Minibinder mutations against a bacterial BFN domain-containing protein

The target was a bacterial BFN domain-containing protein.

Target sequence: MVRMIVQGLTIDPSSNSPILILKDPEGERNLPIWIGLLEATAIASELEKVEFSRPMTHDLLRNIINGLGYSVGKITINDLKDNTFYAKIELMGPEGEVSIDSRPSDAIALALRAEAPIFVAKAVLDQSGISGQDEDQRSDEKWKDILEEMTPEDFGKYKM

Starting binder: MSPEEIAEELKRLVRETDDEEVILILAVPFMIYAMKRRSSGGSEEYRRLAREFFRFVFDFLEENQ

Predicted structure:
């Protein structure tokens, strides 16, 4: 298991799909995970500490877990099969430890809110890890250029 | 356009569209770009506006269920 942190989010320019980037703070490799737009909002909102008028689903999940006397001990991304990442949420509480299957996006959204550590199985990182410096820099430069050159007409392209 | 004018145009587009996916296609890249700016030059202004837009979008969607 390798301890990882959320480096951030980016957009895959070929598919317009958000990519969640996990970083190995001790090493050079990142793990990219393609997620949906709605899943990206759950992660982005916590990273930026956006305050909503009502609790979002993942805030409610944390509150329910804590209300039952449990806490989020950690989450793990433990497997990759058929291009699908598998995660587990490890809860700790009065009846011991409970392991719950989860999508990585939900597990990470919850981990961020609970300030729980994120781990990735070494085999998963070996299979799908990438050089973080080169990929992150290229992705950052691409989006910086796109957004700095946007005009009101560019926003209008998304009208129906 | 100023960042404030951009935010107001995005809110106008949200009110005029029926498609949640179109709204998220506008909101998510805006937030991601704002989060990735590390230097000065208006980055905090874009982050503030992106957070405001997220709040608006989710409040709007809840009110129109």
């Amino acid at each position: 298991m390798v301890r990882m942190i959320v480096q951030g989010l980016t957009i895959d320019p070929s598919s317009n799909s958000p990519i969640l980037i996990l970083k190995d703070p001790e090493g050079e490799r990142n793990l990219p995970i393609w997620i949906g737009l709605l899943e990206a909002t759950a992660i982005a909102s916590e990273l930026e500490k956006v305050e909503f008028s009502r609790p979002m689903t993942h805030d409610l999940l944390r509150n329910i877990i804590n209300g039952l006397g449990y806490s989020v001990g950690k989450i793990t991304i433990n497997d990759l099969k058929d291009n699908t990442f598998y995660a587990k949420i490890e809860l700790m509480g009065p009846e011991g430890e409970v392991s719950i299957d989860s999508r990585p996006s939900d597990a990470i959204a919850l981990a961020l809110r609970a300030e729980a550590p994120i781990f990735v199985a070494k085999a998963v990182l070996d299979q799908s890890g990438i050089s973080g410096q080169d990929e992150d820099q290229r992705s950052d430069e691409k989006w910086k250029d796109i957004l700095e050159e946007m005009t009101p007409e560019d926003f209008g392209k998304y009208k129906m | 356009m100023s960042p404030e004018e951009i935010a107001e145009e995005l809110k106008r587009l949200v009110r005029e569209t029926d498609d949640e996916e179109v709204i998220l296609i506008l909101a998510v890249p805006f937030m991601i770009y704002a989060m990735k700016r590390r230097s000065s030059g208006g980055s905090e202004e874009y982050r503030r506006l992106a957070r405001e837009f997220f709040r608006f979008v989710f409040d709007f969607l809840e009110e129109n269920q």

All structures, and all verdicts on whether binding rose, fell or held, were computed rather than measured.

The first mutant changed binder leucine 24 to histidine and alanine 50 to valine, and binding was predicted to be reduced. Leu24, in the binder's second helix, had rested against target Leu37 and Leu38, while Ala50, in the third, had no lasting contact. The mutant could not be placed reliably, so contacts offered no explanation. The starting design remained the running best.

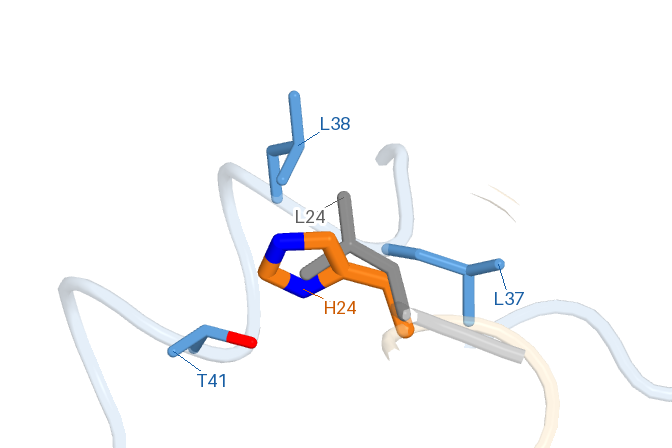
Leucine 24 to histidine near target Leu37, Leu38 and Thr41, with the old side chain gray, the new one orange and target residues blue. Here and below, any dashes link polar atoms that lie close in one sampled model; the text follows the consensus of the predictions, so the two can differ.

Isoleucine 25 to methionine and valine 28 to leucine, both in the second helix, strengthened predicted binding greatly. Ile25 had only grazed target Leu37, whereas Met25 lay against target Ile11, Leu37 and Trp143. Leu28 traded target Leu37 for Pro18, Ala40 and Thr41. The longer side chains probably filled this largely hydrophobic surface better, though their shares could not be separated. This became the running best.

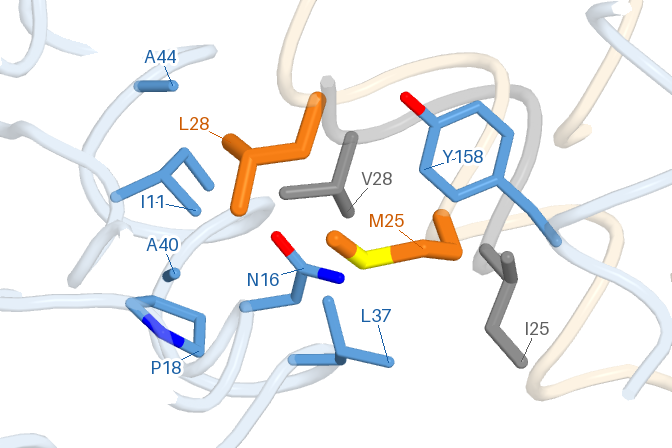
Valine 28 to leucine and isoleucine 25 to methionine, with target Ile11, Pro18, Leu37 and Ala40.

With methionine 35 to arginine, lysine 36 to arginine and serine 43 to lysine, predicted binding weakened. Arg35 added a salt bridge to target Glu48 and a hydrogen bond to the target's Leu47 backbone. Arg36 bonded to the backbone of target Leu9 but lost the lysine's salt bridge to target Asp140, a possible cost. Position 43 stayed uninvolved, and the mutant was dropped.

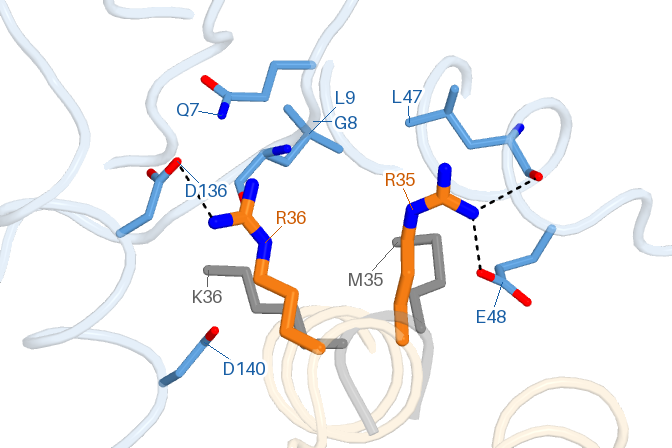
Lysine 36 to arginine and methionine 35 to arginine, with target Leu9, Leu47, Glu48 and Asp140.

As for leucine 24 to histidine alone, this binder was predicted to hold the target more tightly. His24 met the same target residues, Leu37 and Leu38, while binder Phe54 gained target Phe52, and binder Leu28 and Phe58 lost target Thr41. These small rearrangements did not clearly explain the gain. The histidine was carried forward.

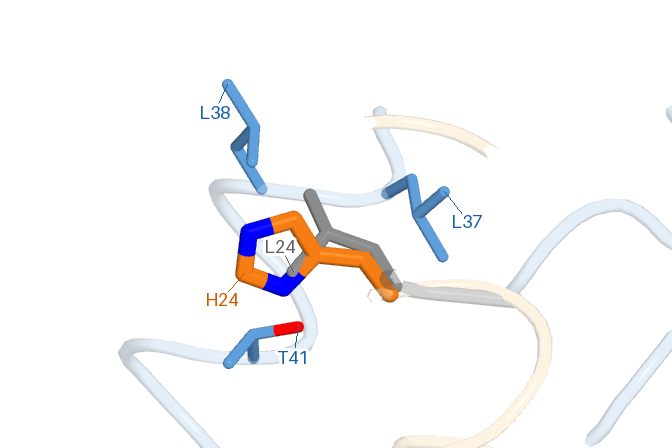
Leucine 24 to histidine beside target Leu37, Leu38 and Thr41.

With proline 29 to glutamine and methionine 35 to arginine applied, modelled binding was enhanced. Pro29 had leaned on target Trp143, while Gln29 only brushed target Ile11, Phe155 and Tyr158. Arg35 kept the methionine's contact with target Glu48, formed a salt bridge to it and reached target Leu47. Charge pairing may have helped, as may removing a proline from within a helix. Both mutations joined the running best.

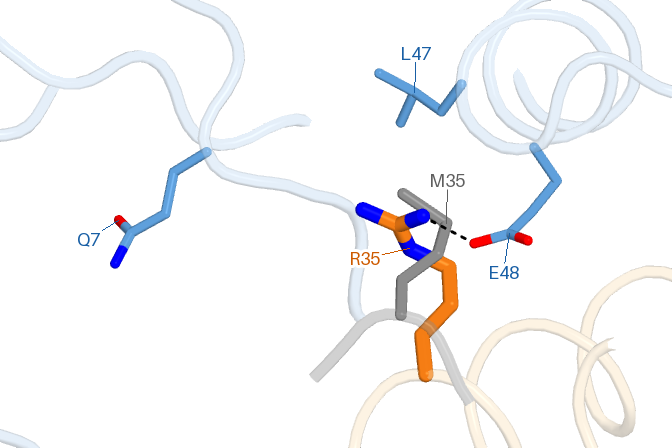
Methionine 35 to arginine with target Gln7, Leu47 and Glu48.

Leucine 10 to tyrosine and arginine 51 to leucine weakened predicted binding greatly. Leu10, in the first helix, had touched target Phe155. Arg51, in the third, had lain along target Glu48 and Val50, pairing with the glutamate's charge as leucine cannot. No trustworthy complex emerged, so either mutation could have been responsible, and neither was kept.

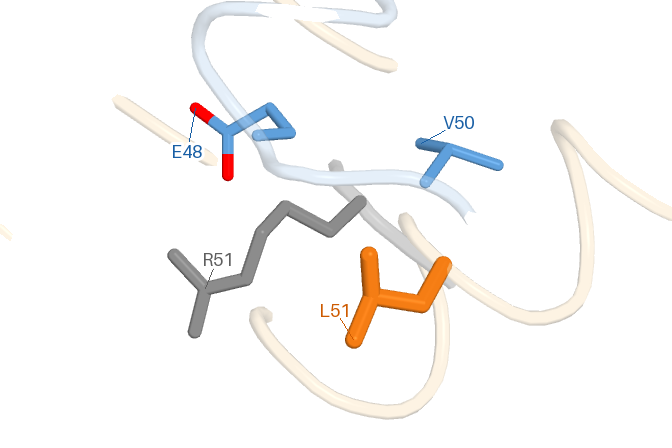
Arginine 51 to leucine near target Glu48 and Val50.

With methionine 1 to lysine and arginine 47 to lysine, computed binding declined. The binder's first residue left target Pro152 and merely skimmed target Glu148. Lys47 did not preserve the arginine's salt bridge to target Glu48, and binder Arg51 lost its bridge too. Keeping the charge may not have been enough without arginine's reach. The running best stood.

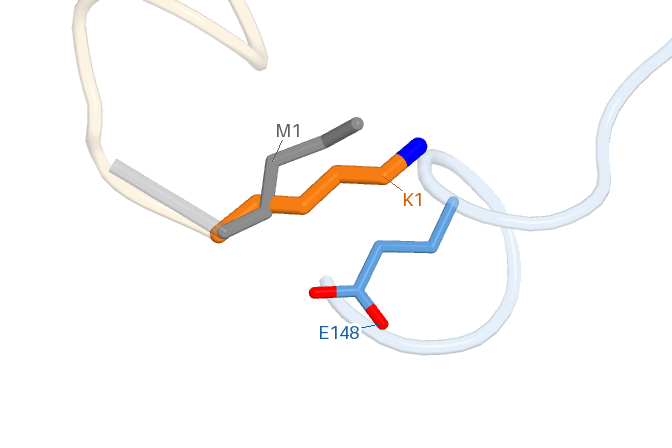
Methionine 1 to lysine near target Glu148, with the old binder laid onto the new pose.

The mutant with leucine 28 to methionine, arginine 38 to leucine and tyrosine 46 to glutamate was predicted to bind far more loosely. Met28 gave up target Pro18 while picking up Leu9, Thr41 and Ala44. Binder position 38, in a loop, lost a faint contact with target Asp140, and position 46 engaged the target in neither form. All three were discarded.

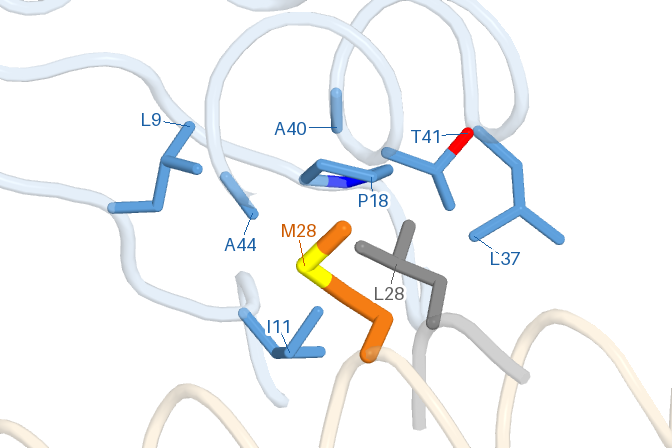
Leucine 28 to methionine among target Leu9, Pro18, Leu37, Ala40, Thr41 and Ala44.

With only leucine 28 to methionine applied, predicted binding was greatly reduced. The side chain left target Pro18 and Leu37 for Leu9, Thr41 and Ala44, and binder Arg47 lost its salt bridge to target Glu48. This mutation alone could account for the previous result. Branched leucine apparently fitted between the target's strand and helix better than flexible methionine, and it stayed.

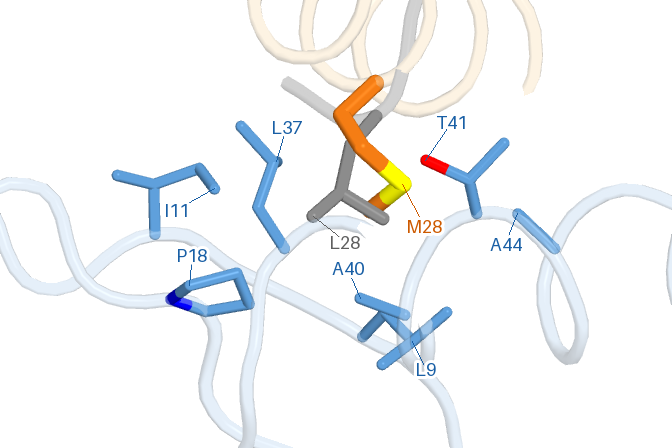
Leucine 28 to methionine on its own, with target Leu9, Pro18, Leu37, Ala40, Thr41 and Ala44.

Leucine 13 to asparagine and phenylalanine 30 to tyrosine lowered predicted binding. Binder position 13 remained marginal, moving from target Pro152 and Gly156 to Lys159, and Tyr30 met target Phe155 as phenylalanine had. Binder Leu26, however, lost target Phe155. Added polarity may have unsettled this hydrophobic patch, and the pair was set aside.

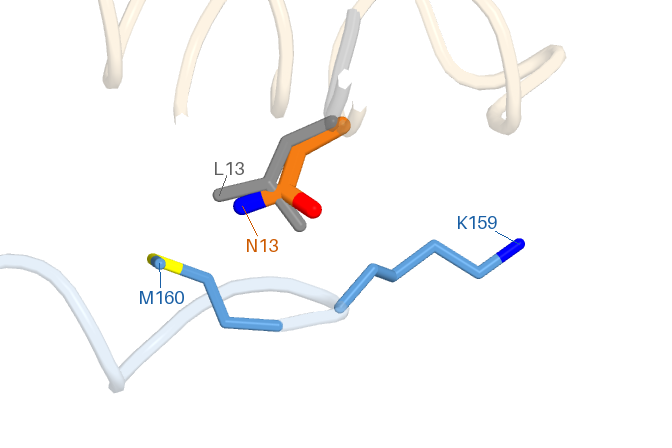
Leucine 13 to asparagine near target Lys159 and Met160, with the old binder laid onto the new pose.

With leucine 13 to arginine, valine 22 to glutamate and histidine 24 to glutamine, predicted binding held roughly steady. Arg13 and Glu22 replaced glancing contacts with hydrogen bonds to the backbones of target Phe155 and Lys157, respectively. Gln24 kept target Leu37 but not Leu38. The binder shifted, and its Asp59 lost a hydrogen bond to target Ser53, so gains and losses perhaps cancelled. The running best was unchanged.

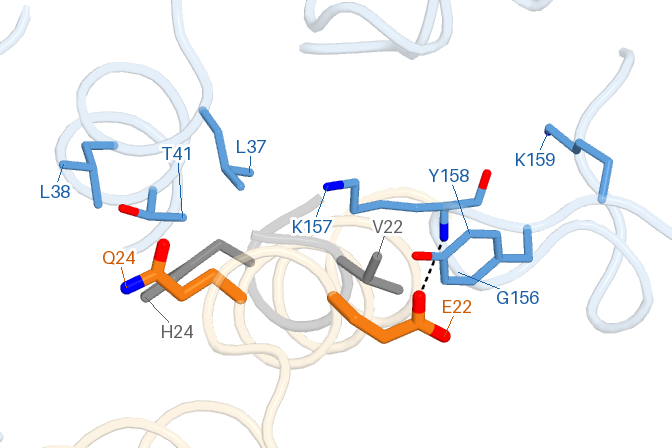
Histidine 24 to glutamine and valine 22 to glutamate, with target Leu37, Leu38 and Lys157.

For methionine 1 to tyrosine and isoleucine 6 to leucine, the prediction was looser binding. Tyr1 added target Thr151 to the existing Pro152 contact, and Leu6 sat firmly against target Thr151, Pro152 and Phe155, where isoleucine had made only light contact. Yet the salt bridge from binder Arg51 to target Glu48 disappeared. Extra peripheral contact seemed not to repay such losses, and neither mutation was retained.

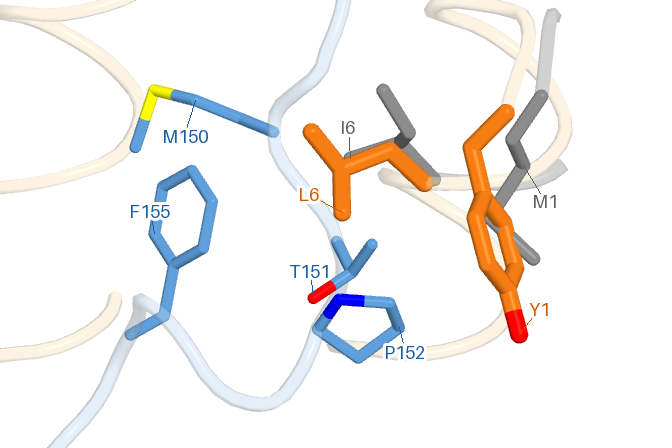
Isoleucine 6 to leucine and methionine 1 to tyrosine, with target Met150, Thr151, Pro152 and Phe155.

With leucine 28 to isoleucine, lysine 36 to arginine and arginine 51 to glutamine applied, binding was expected to fall. Ile28, like methionine before it, missed target Pro18. Arg36 exchanged a hydrogen bond to target Thr10 for contact with target Trp143 and Leu147. Gln51 bonded to the backbones of target Glu48 and Lys49 but could form no salt bridge. Any of these might have contributed, and none was kept.

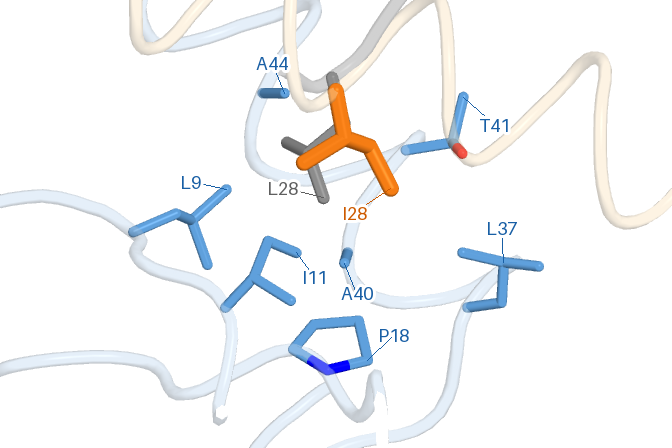
Leucine 28 to isoleucine with target Pro18, Leu37, Ala40 and Thr41.

Alanine 50 to valine left predicted binding about as it was. Valine reached target Glu48, which alanine had not, but binder Arg35 lost contact with that glutamate and binder Arg47 lost its salt bridge. The extra bulk seemed to displace as much as it added, so alanine stayed.

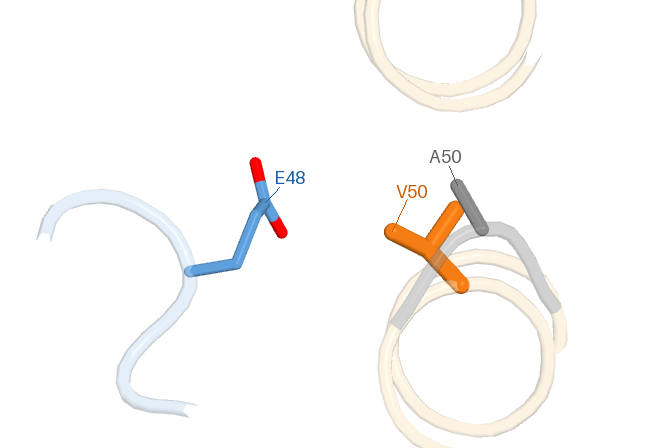
Alanine 50 to valine beside target Glu48.

With lysine 36 to arginine, serine 43 to lysine and phenylalanine 58 to asparagine, predicted binding improved. Arg36 lost the hydrogen bond to target Thr10, and neither it nor Lys43 had a lasting partner. Asn58, in the third helix, kept target Phe52 and Met56 but released target Arg54. The contacts did not explain the improvement, and no single mutation could be credited. All three entered the running best.

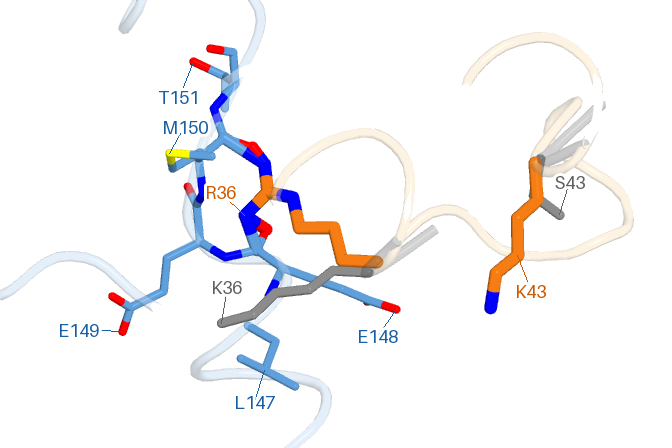
Lysine 36 to arginine and serine 43 to lysine, with target Leu147, Glu148 and Met150 and the old binder laid onto the new pose.

The binder with alanine 50 to valine and arginine 51 to glutamine was predicted to bind far more weakly. Val50 again touched target Glu48, and Gln51 again bonded to the backbones of target Glu48 and Lys49. Binder positions 47 and 51 both lost their salt bridges to Glu48, although binder Arg38 gained one. Since valine alone had been neutral in the preceding running best, losing Arg51 was the likelier cause. Neither mutation was kept.

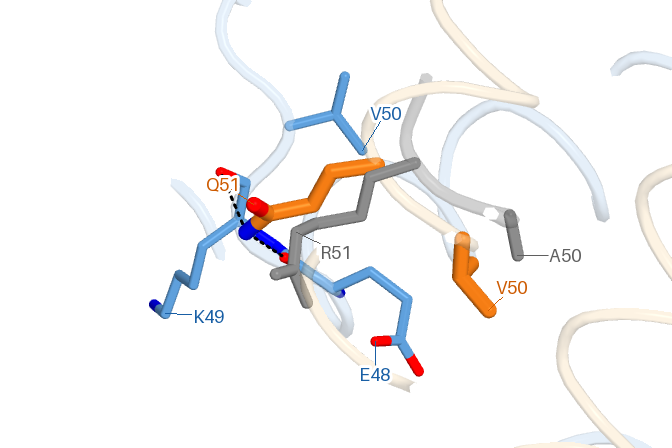
Arginine 51 to glutamine and alanine 50 to valine, with target Glu48, Lys49 and Val50.

The best design overall had a confidently modelled interface and far stronger predicted binding than the start. It carried His24, Met25, Leu28, Gln29, Arg35, Arg36, Lys43 and Asn58.

Final binder: MSPEEIAEELKRLVRETDDEEVIHMLALQFMIYARRRRSSGGKEEYRRLAREFFRFVNDFLEENQ

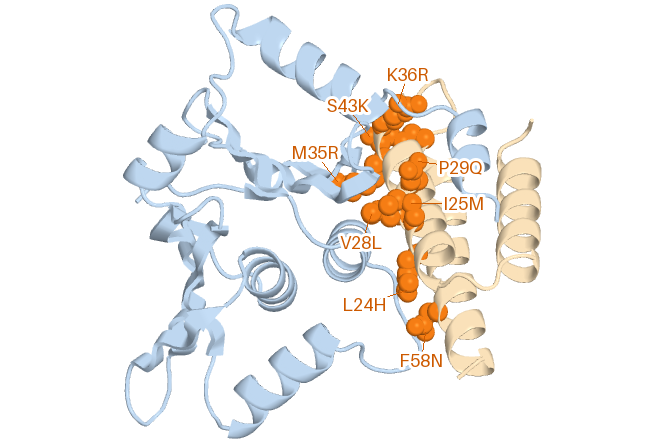
The whole final complex, with the target pale blue, the binder pale orange and side chains that differ from the start as orange spheres.

The predictions favored a binder whose second helix covered the target's hydrophobic surface, with Met25 on target Ile11 and Leu37, Ile32 across target Leu9 to Ile11, and Leu26 on target Phe155. The clearest preference was for leucine at binder position 28, reaching target Pro18, Leu37 and Ala40. Methionine there was strongly disfavored, and isoleucine appeared only in a weaker mutant. At binder position 24, beside target Leu37 and Leu38, histidine was preferred to leucine.

They also favored arginines at binder positions 35, 47 and 51 around target Glu48. Every mutant that replaced Arg47 or Arg51 fared worse, though always with other mutations present. Along the third helix, the binder's aromatic Phe54 covered target Thr41, Ser45 and Val50, Arg55 met target Glu51 and Phe52, and a smaller polar residue was acceptable at position 58. The changes to avoid, on these predictions, were those that pulled binder position 28 away from target Pro18 or bought peripheral contacts at the expense of the arginines around target Glu48.